Mutating a minibinder against a BRCT domain-containing protein

The starting design was a 69-residue helical minibinder directed at a BRCT domain-containing protein from Pseudomonadales. Every structure and binding effect here was computed, not measured.

Target sequence: MGSISFTYTDSRGNTAEWVVEHWKESGRYLQGVCVVDEKYRTFRKDRIDRYLGEGEATVTQPYTPPPPKIETRPEICFTGFSKATRASLEELATRRDMLVRKSVTKSLAFLCCGPNAGPVKIQTARDQGCFILSHEALLTMLETGEIPDEY

Starting design: QSLEERLREAFRRHGGDREFRRFLRHYGRDDPRAKRLLEQIYRAAREGDEPNFRIAIRILERYLRRRNQ

Predicted starting complex, target first:
Amino acid sequence: MGSISFTYTDSRGNTAEWVVEHWKESGRYLQGVCVVDEKYRTFRKDRIDRYLGEGEATVTQPYTPPPPKIETRPEICFTGFSKATRASLEELATRRDMLVRKSVTKSLAFLCCGPNAGPVKIQTARDQGCFILSHEALLTMLETGEIPDEY
Amino acid sequence: QSLEERLREAFRRHGGDREFRRFLRHYGRDDPRAKRLLEQIYRAAREGDEPNFRIAIRILERYLRRRNQ
Repeated sequence: MGSISFTYTDSRGNTAEWVVEHWKESGRYLQGVCVVDEKYRTFRKDRIDRYLGEGEATVTQPYTPPPPKIETRPEICFTGFSKATRASLEELATRRDMLVRKSVTKSLAFLCCGPNAGPVKIQTARDQGCFILSHEALLTMLETGEIPDEY
Repeated sequence: QSLEERLREAFRRHGGDREFRRFLRHYGRDDPRAKRLLEQIYRAAREGDEPNFRIAIRILERYLRRRNQ
């Protein structure tokens, strides 16, 4: 085959243009001889920023990596609610793409406080940068994306 | 230009994928938590989930502010 040109950003964040001859695809990789130094190199397709010139139409199977398996949901903990209310709120949070935690974890984003919430857990969450939410503030946030100023 | 403005512009202008990878490299290098938050932002933007997009940006902004202290 002829050549293909593209911009590429490596794992260290360095971005450069490459022209690659005798190239081929192998799953998530594109391989060939780099014009600049005549060395054979392997490129990850998901690190190709854009194809240049006429090359973009010749890639027969662009690799799309599987969705990330890392946990991306914001974490929320509920405190000071009745058992029934907490269960209902936890179900709502789960439907709205949040990860419910039973305690104030290091990565917790929100502590949602009911009428019986104690000051120690609130202060722990505040000290590590959590948003502290009332029941009503949570409902507003889930509906609109607005997070009220600190309580 | 705020972080939210830059993220909205990036997703509007480039369909998200290319510019999102640049944000990941800039903010997420050696920081798994920042990377997770950027992935959340990207997913919400792709799905058109405006409330969760706003939420994820606010969480990232607070995290980055505290990281820089």

Binder helix 4 supplied most of the interface. Its Ile55 and Ile59 lay on a largely hydrophobic target patch that included Pro74, Met98, Phe110 and Met141, while its Arg54, Arg58, Arg62 and Arg66 hydrogen bonded to the target backbone. Helix 3 ran past target Ile70, Thr72 and Pro74, with binder Arg43 forming a salt bridge to target Asp97. Helix 2 added arginine contacts around target Asp49.

1. Arg29Lys left the design about as likely to bind, by the model. This binder loop position made no lasting contact with the target as either residue, and the swap preserved the positive charge. The starting design remained the current lead.

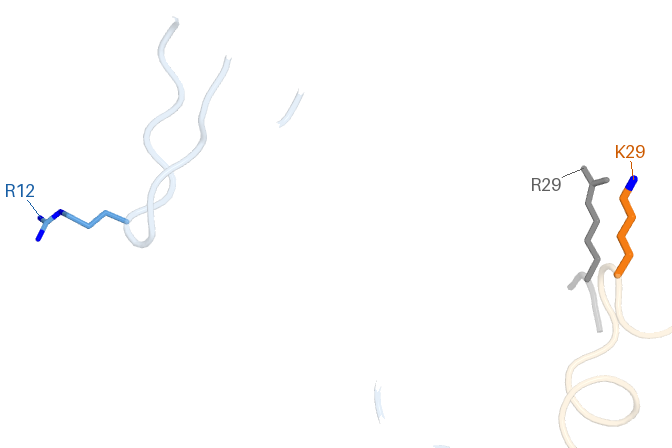
Arg29Lys near target Arg12, with the old side chain in gray, the new one in orange and the target in blue. Each close-up shows one of several predicted models, with close polar atoms joined by dashes; the text counts only contacts that most of the models share.

2. With Ile59Val, the design was expected to be a much weaker binder. In helix 4, Ile59 had rested against target Pro74, Ala109 and Phe110, whereas the variant could not be placed reliably on the target. Valine is only one carbon smaller, which suggests that this patch needed the full reach of isoleucine.

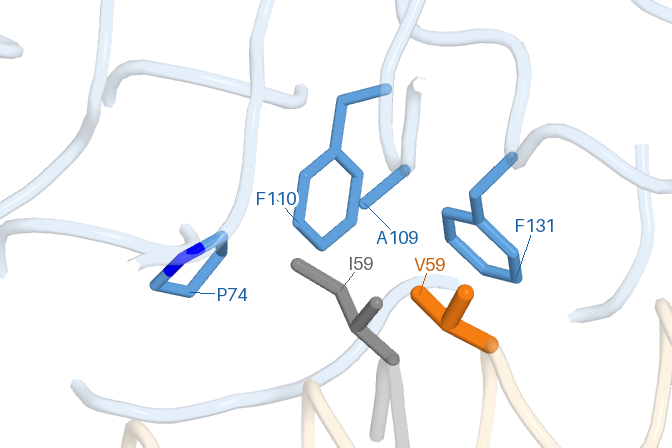
Ile59Val with target Pro74, Ala109, Phe110 and Phe131.

3. Gln40Ile made binding far less likely, by the model. The helix 3 glutamine had lain against target Thr72 and Pro74, and no trustworthy binding arrangement emerged without it. Isoleucine branches next to the backbone and may have fitted poorly where a flexible chain had been, although there were no dependable new contacts to check that against.

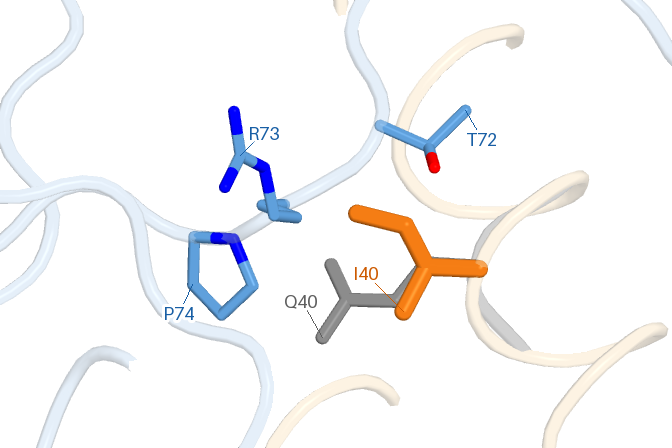
The Gln40Ile variant laid onto the earlier pose, with target Thr72, Arg73 and Pro74.

4. The Pro51Tyr variant was expected to be a weaker binder. Near the start of helix 4, proline had touched target Glu143 and Thr144; tyrosine met target Gly145 instead, and the binder shifted. Binder Arg33 gained hydrogen bonds to the target backbone, but binder Gln40, Arg43 and Asn52 lost their respective contacts with target Pro74, Asp97 and Arg96. The large ring probably could not be accommodated in the original position, and proline stayed.

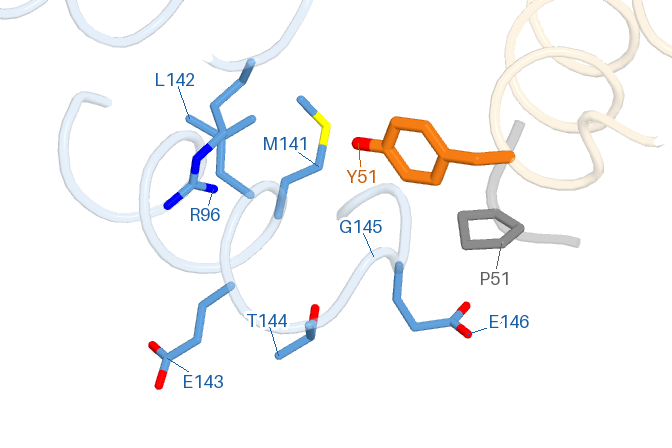
Pro51Tyr beside target Arg96 and the stretch from Met141 to Glu146.

5. Arg43Asp made the design more likely to bind, by the model. This charge reversal in helix 3 exchanged the salt bridge to target Asp97 for one to target Arg28, plus a hydrogen bond to target Tyr29. The binder moved, and its Glu47 paired with target Arg44 and Arg47. Matching an acidic helix face to this basic patch apparently outweighed the losses, which included binder Ile55 against target Phe110. This variant became the current lead.

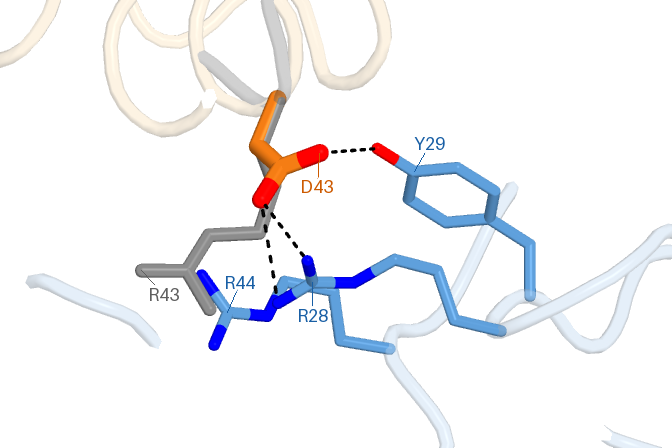
Arg43Asp with target Arg28, Tyr29 and Arg44, the old binder laid onto the new pose.

6. Gln40Met produced no real change in expected binding. In the current lead, Gln40 touched target Thr72 and hydrogen bonded to its side chain and backbone. Methionine gave up those interactions and leaned on target Pro74, seemingly an even trade of polar for hydrophobic contact. The mutation was not carried forward.

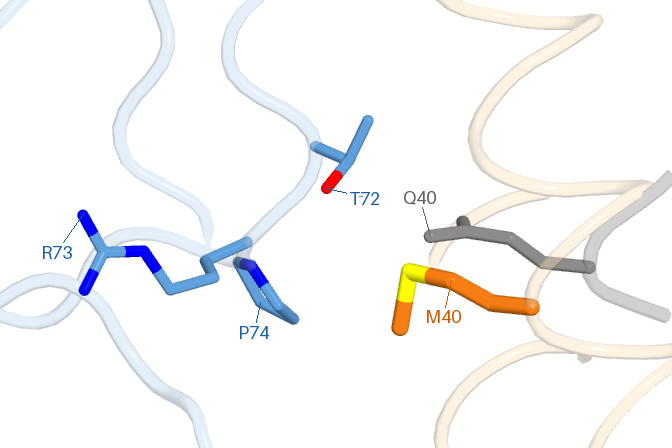
Gln40Met alongside target Thr72, Arg73 and Pro74.

7. A weaker binder was expected from Glu47Gly. The helix 3 glutamate had formed salt bridges with target Arg44 and Arg47 and had also lain against Arg44, while glycine held on to nothing. The binder shifted, and its Asp43 lost target Arg28 and Tyr29. Either the missing side chain or glycine's poor helix propensity could have been responsible.

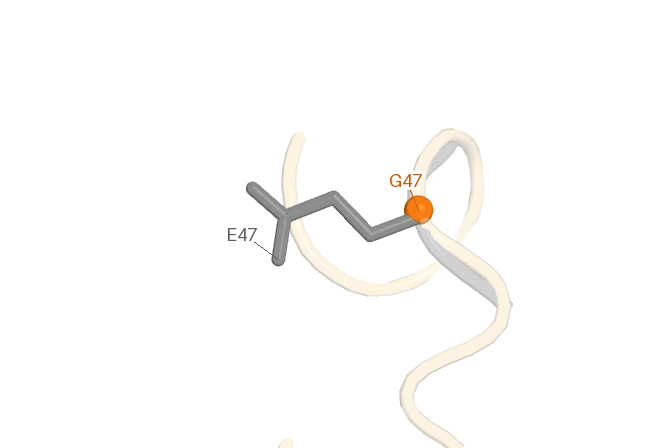
Glu47Gly, the old binder laid onto the new pose, with no target residue near enough to draw.

8. Glu47Ala was also less likely to bind than the current lead, by the model. Alanine made no stable target contact, the pose moved, and binder Asp43 lost the same partners. Because alanine favors helices, backbone flexibility alone was an unlikely explanation for the glycine result. Both residues were probably too short to reach the target, and Glu47 was retained.

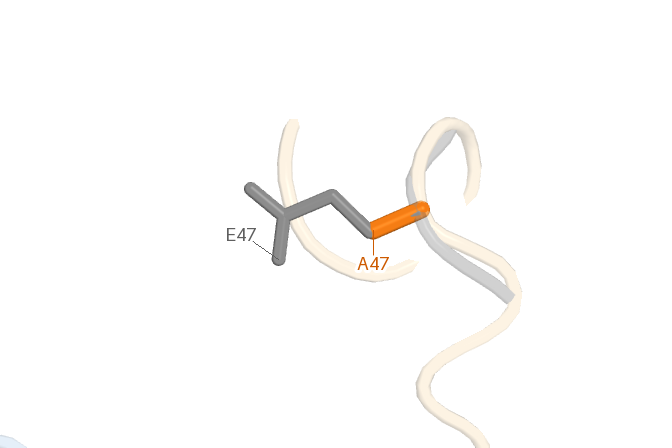
Glu47Ala, the old binder overlaid on the new pose, with no target residue within drawing range.

9. The Arg65Glu variant was expected to bind about as well as the current lead. Neither side chain engaged the target consistently from this helix 4 position, which probably explained why reversing the charge mattered so little. Neighboring binder Arg66 picked up a contact with target Gly129, but the current lead was unchanged.

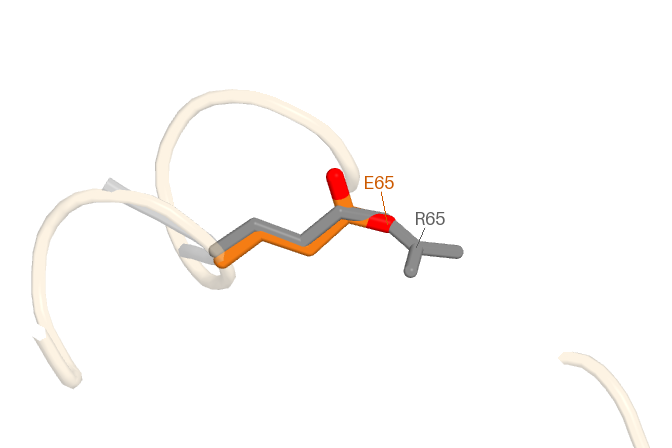
Arg65Glu, the old binder placed on the new pose, with no target residue close enough to show.

10. Asn52Met was expected to give a stronger binder. In the current lead, this helix 4 asparagine only grazed target Ser11. Methionine reached target Pro74 and Met98, so a long nonpolar side chain plausibly extended the hydrophobic interface from an underused position. Binder Gln40 also regained target Pro74, and binder Arg46 hydrogen bonded to target Gln31. Met52 joined Asp43 in the current lead.

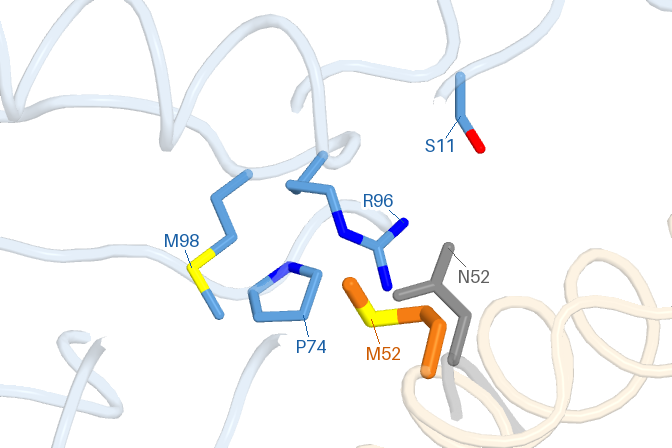
Asn52Met among target Ser11, Pro74, Arg96 and Met98.

11. By the model, Arg33Tyr made binding neither more nor less likely. This helix 3 position switched its contact from target Ser107 to Thr72. Binder Pro32 and Leu37 gained contacts with target Ile70 and Thr72, respectively, while binder Gln40 stopped packing against target Thr72 and Pro74. The gains and losses appeared to cancel, and arginine was kept.

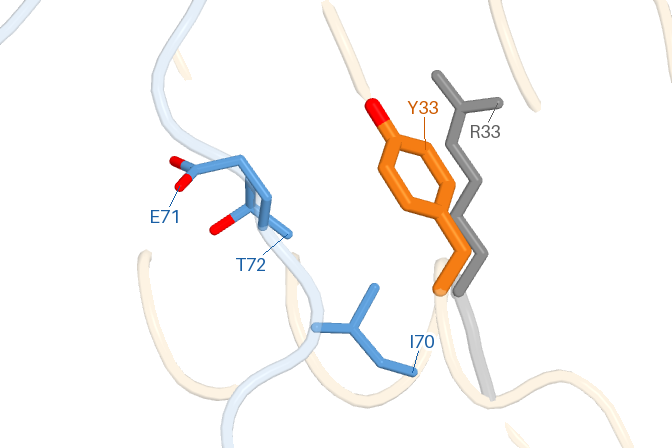
Arg33Tyr with target Ile70, Glu71 and Thr72, the old binder laid onto the new pose.

12. With Arg62Thr, the model made the design less likely to bind. From helix 4, Arg62 had hydrogen bonded to the backbone of target Cys130, lain against target Phe131 and formed a salt bridge with target Glu150. Threonine kept only the Phe131 contact, suggesting that arginine's length and charged tip mattered beyond simple packing.

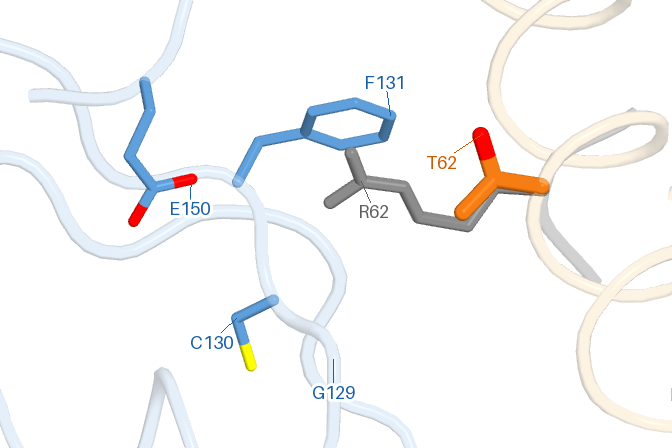
Arg62Thr with target Gly129, Cys130, Phe131 and Glu150.

13. Arg62Val was expected to be a far weaker binder. Like threonine, valine touched target Phe131 but lost the polar interactions. In addition, binder Ile59 came off target Ala109, and binder Arg66 lost its hydrogen bond to the backbone of target Asp127. This wider loosening of helix 4 may explain the larger penalty. Arg62 stayed in the current lead.

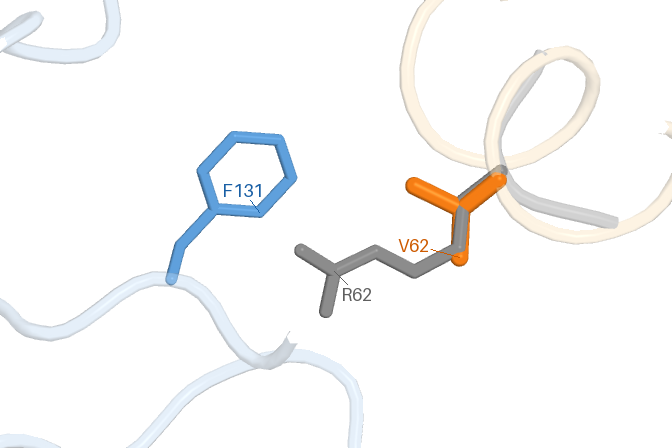
Arg62Val against target Phe131, the old binder overlaid on the new pose.

14. Glu47Val left expected binding essentially unchanged. Glutamate had been forming salt bridges with target Arg28, Arg44 and Arg47, though it also sat near the like charge of target Asp97. Valine simply rested against target Arg44. Taken with the glycine and alanine variants, made on an earlier lead, this suggested that enough bulk to reach Arg44 could substitute for the charge, perhaps helped by relief of the repulsion. The current lead kept glutamate.

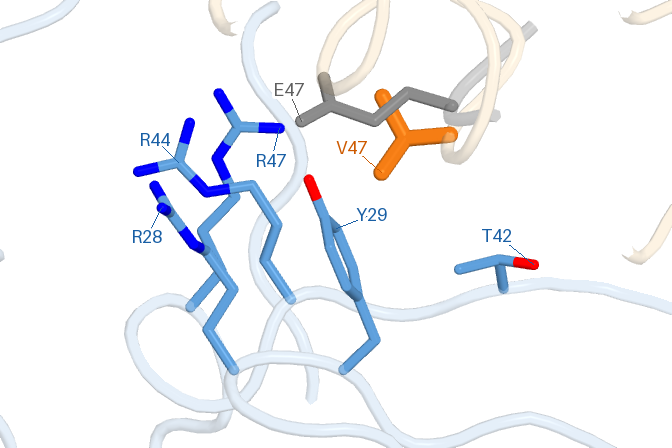
Glu47Val with target Arg28, Tyr29, Thr42, Arg44 and Arg47.

15. Gln40Met, now made with Met52 present, was expected to be a stronger binder. Methionine again gave up target Thr72 and lay on target Pro74, but this time the binder shifted. Its Arg33 and Arg36 took over contact with Thr72, the latter through a hydrogen bond, despite Arg36 approaching the like-charged target Arg73. Met52 was the only sequence difference from the sixth variant, so the benefit apparently depended on it. This became the current lead.

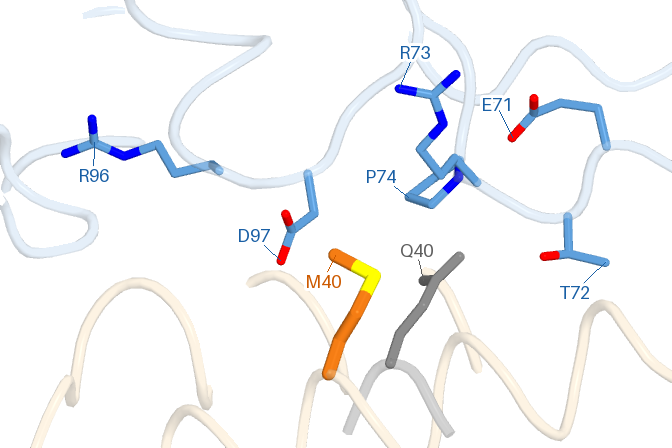
Gln40Met with target Glu71 through Pro74, Arg96 and Asp97.

16. Arg58Val was far less likely to bind, by the model. Both side chains touched target Phe131 and Ile147 from helix 4, so the local contacts did not explain the drop. The pose did shift, pulling binder Arg33 and Arg36 away from target Thr72 even as binder Ile55 and Ile59 gained packing. Arginine's length may have helped set the binder's position, and it was retained.

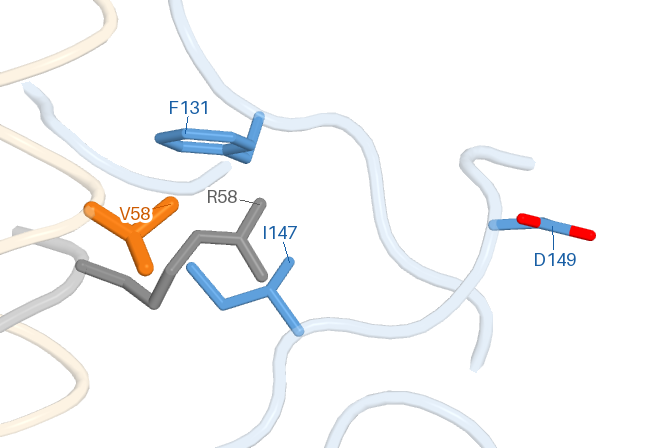
Arg58Val beside target Phe131, Ile147 and Asp149.

The best design overall was the fifteenth variant, Gln40Met + Arg43Asp + Asn52Met, which was expected to be a much stronger binder than the starting design and had a confidently predicted interface.

Final design: QSLEERLREAFRRHGGDREFRRFLRHYGRDDPRAKRLLEMIYDAAREGDEPMFRIAIRILERYLRRRNQ

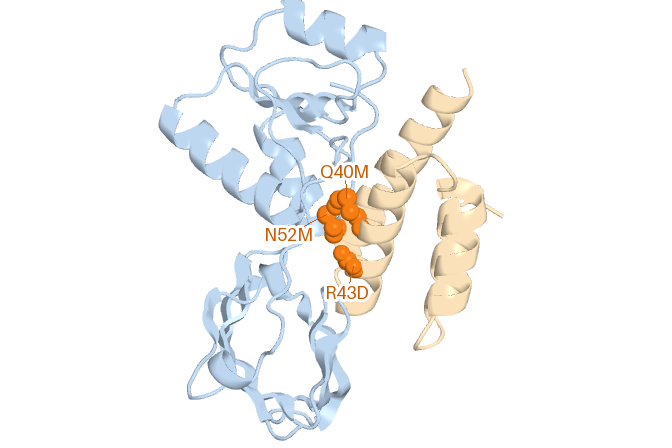
The final complex, with the target in pale blue, the binder in pale orange and the side chains of Gln40Met + Arg43Asp + Asn52Met as orange spheres.

Against this target, the predictions favored an interface carried by binder helices 3 and 4, with a hydrophobic center. Binder Ile55 covered target Met141 and Leu142, and binder Ile59 covered target Pro74 and Phe110. Flexible methionines suited binder positions 40 and 52, ending up against target Pro74 and Arg96, respectively, although Met40 helped only once Met52 was present.

Around that center, the predictions favored aspartate at binder position 43, facing target Arg28 and Arg44, and a side chain at 47 large enough to reach the same basic patch, either glutamate or valine. Long arginines were preferred at binder positions 58 and 62, beside target Phe131, while positions 29, 33 and 65 tolerated the single mutations tried. The changes to avoid, by the model, were short branched residues at 58, 59 or 62, isoleucine at 40, tyrosine at 51, and glycine or alanine at 47.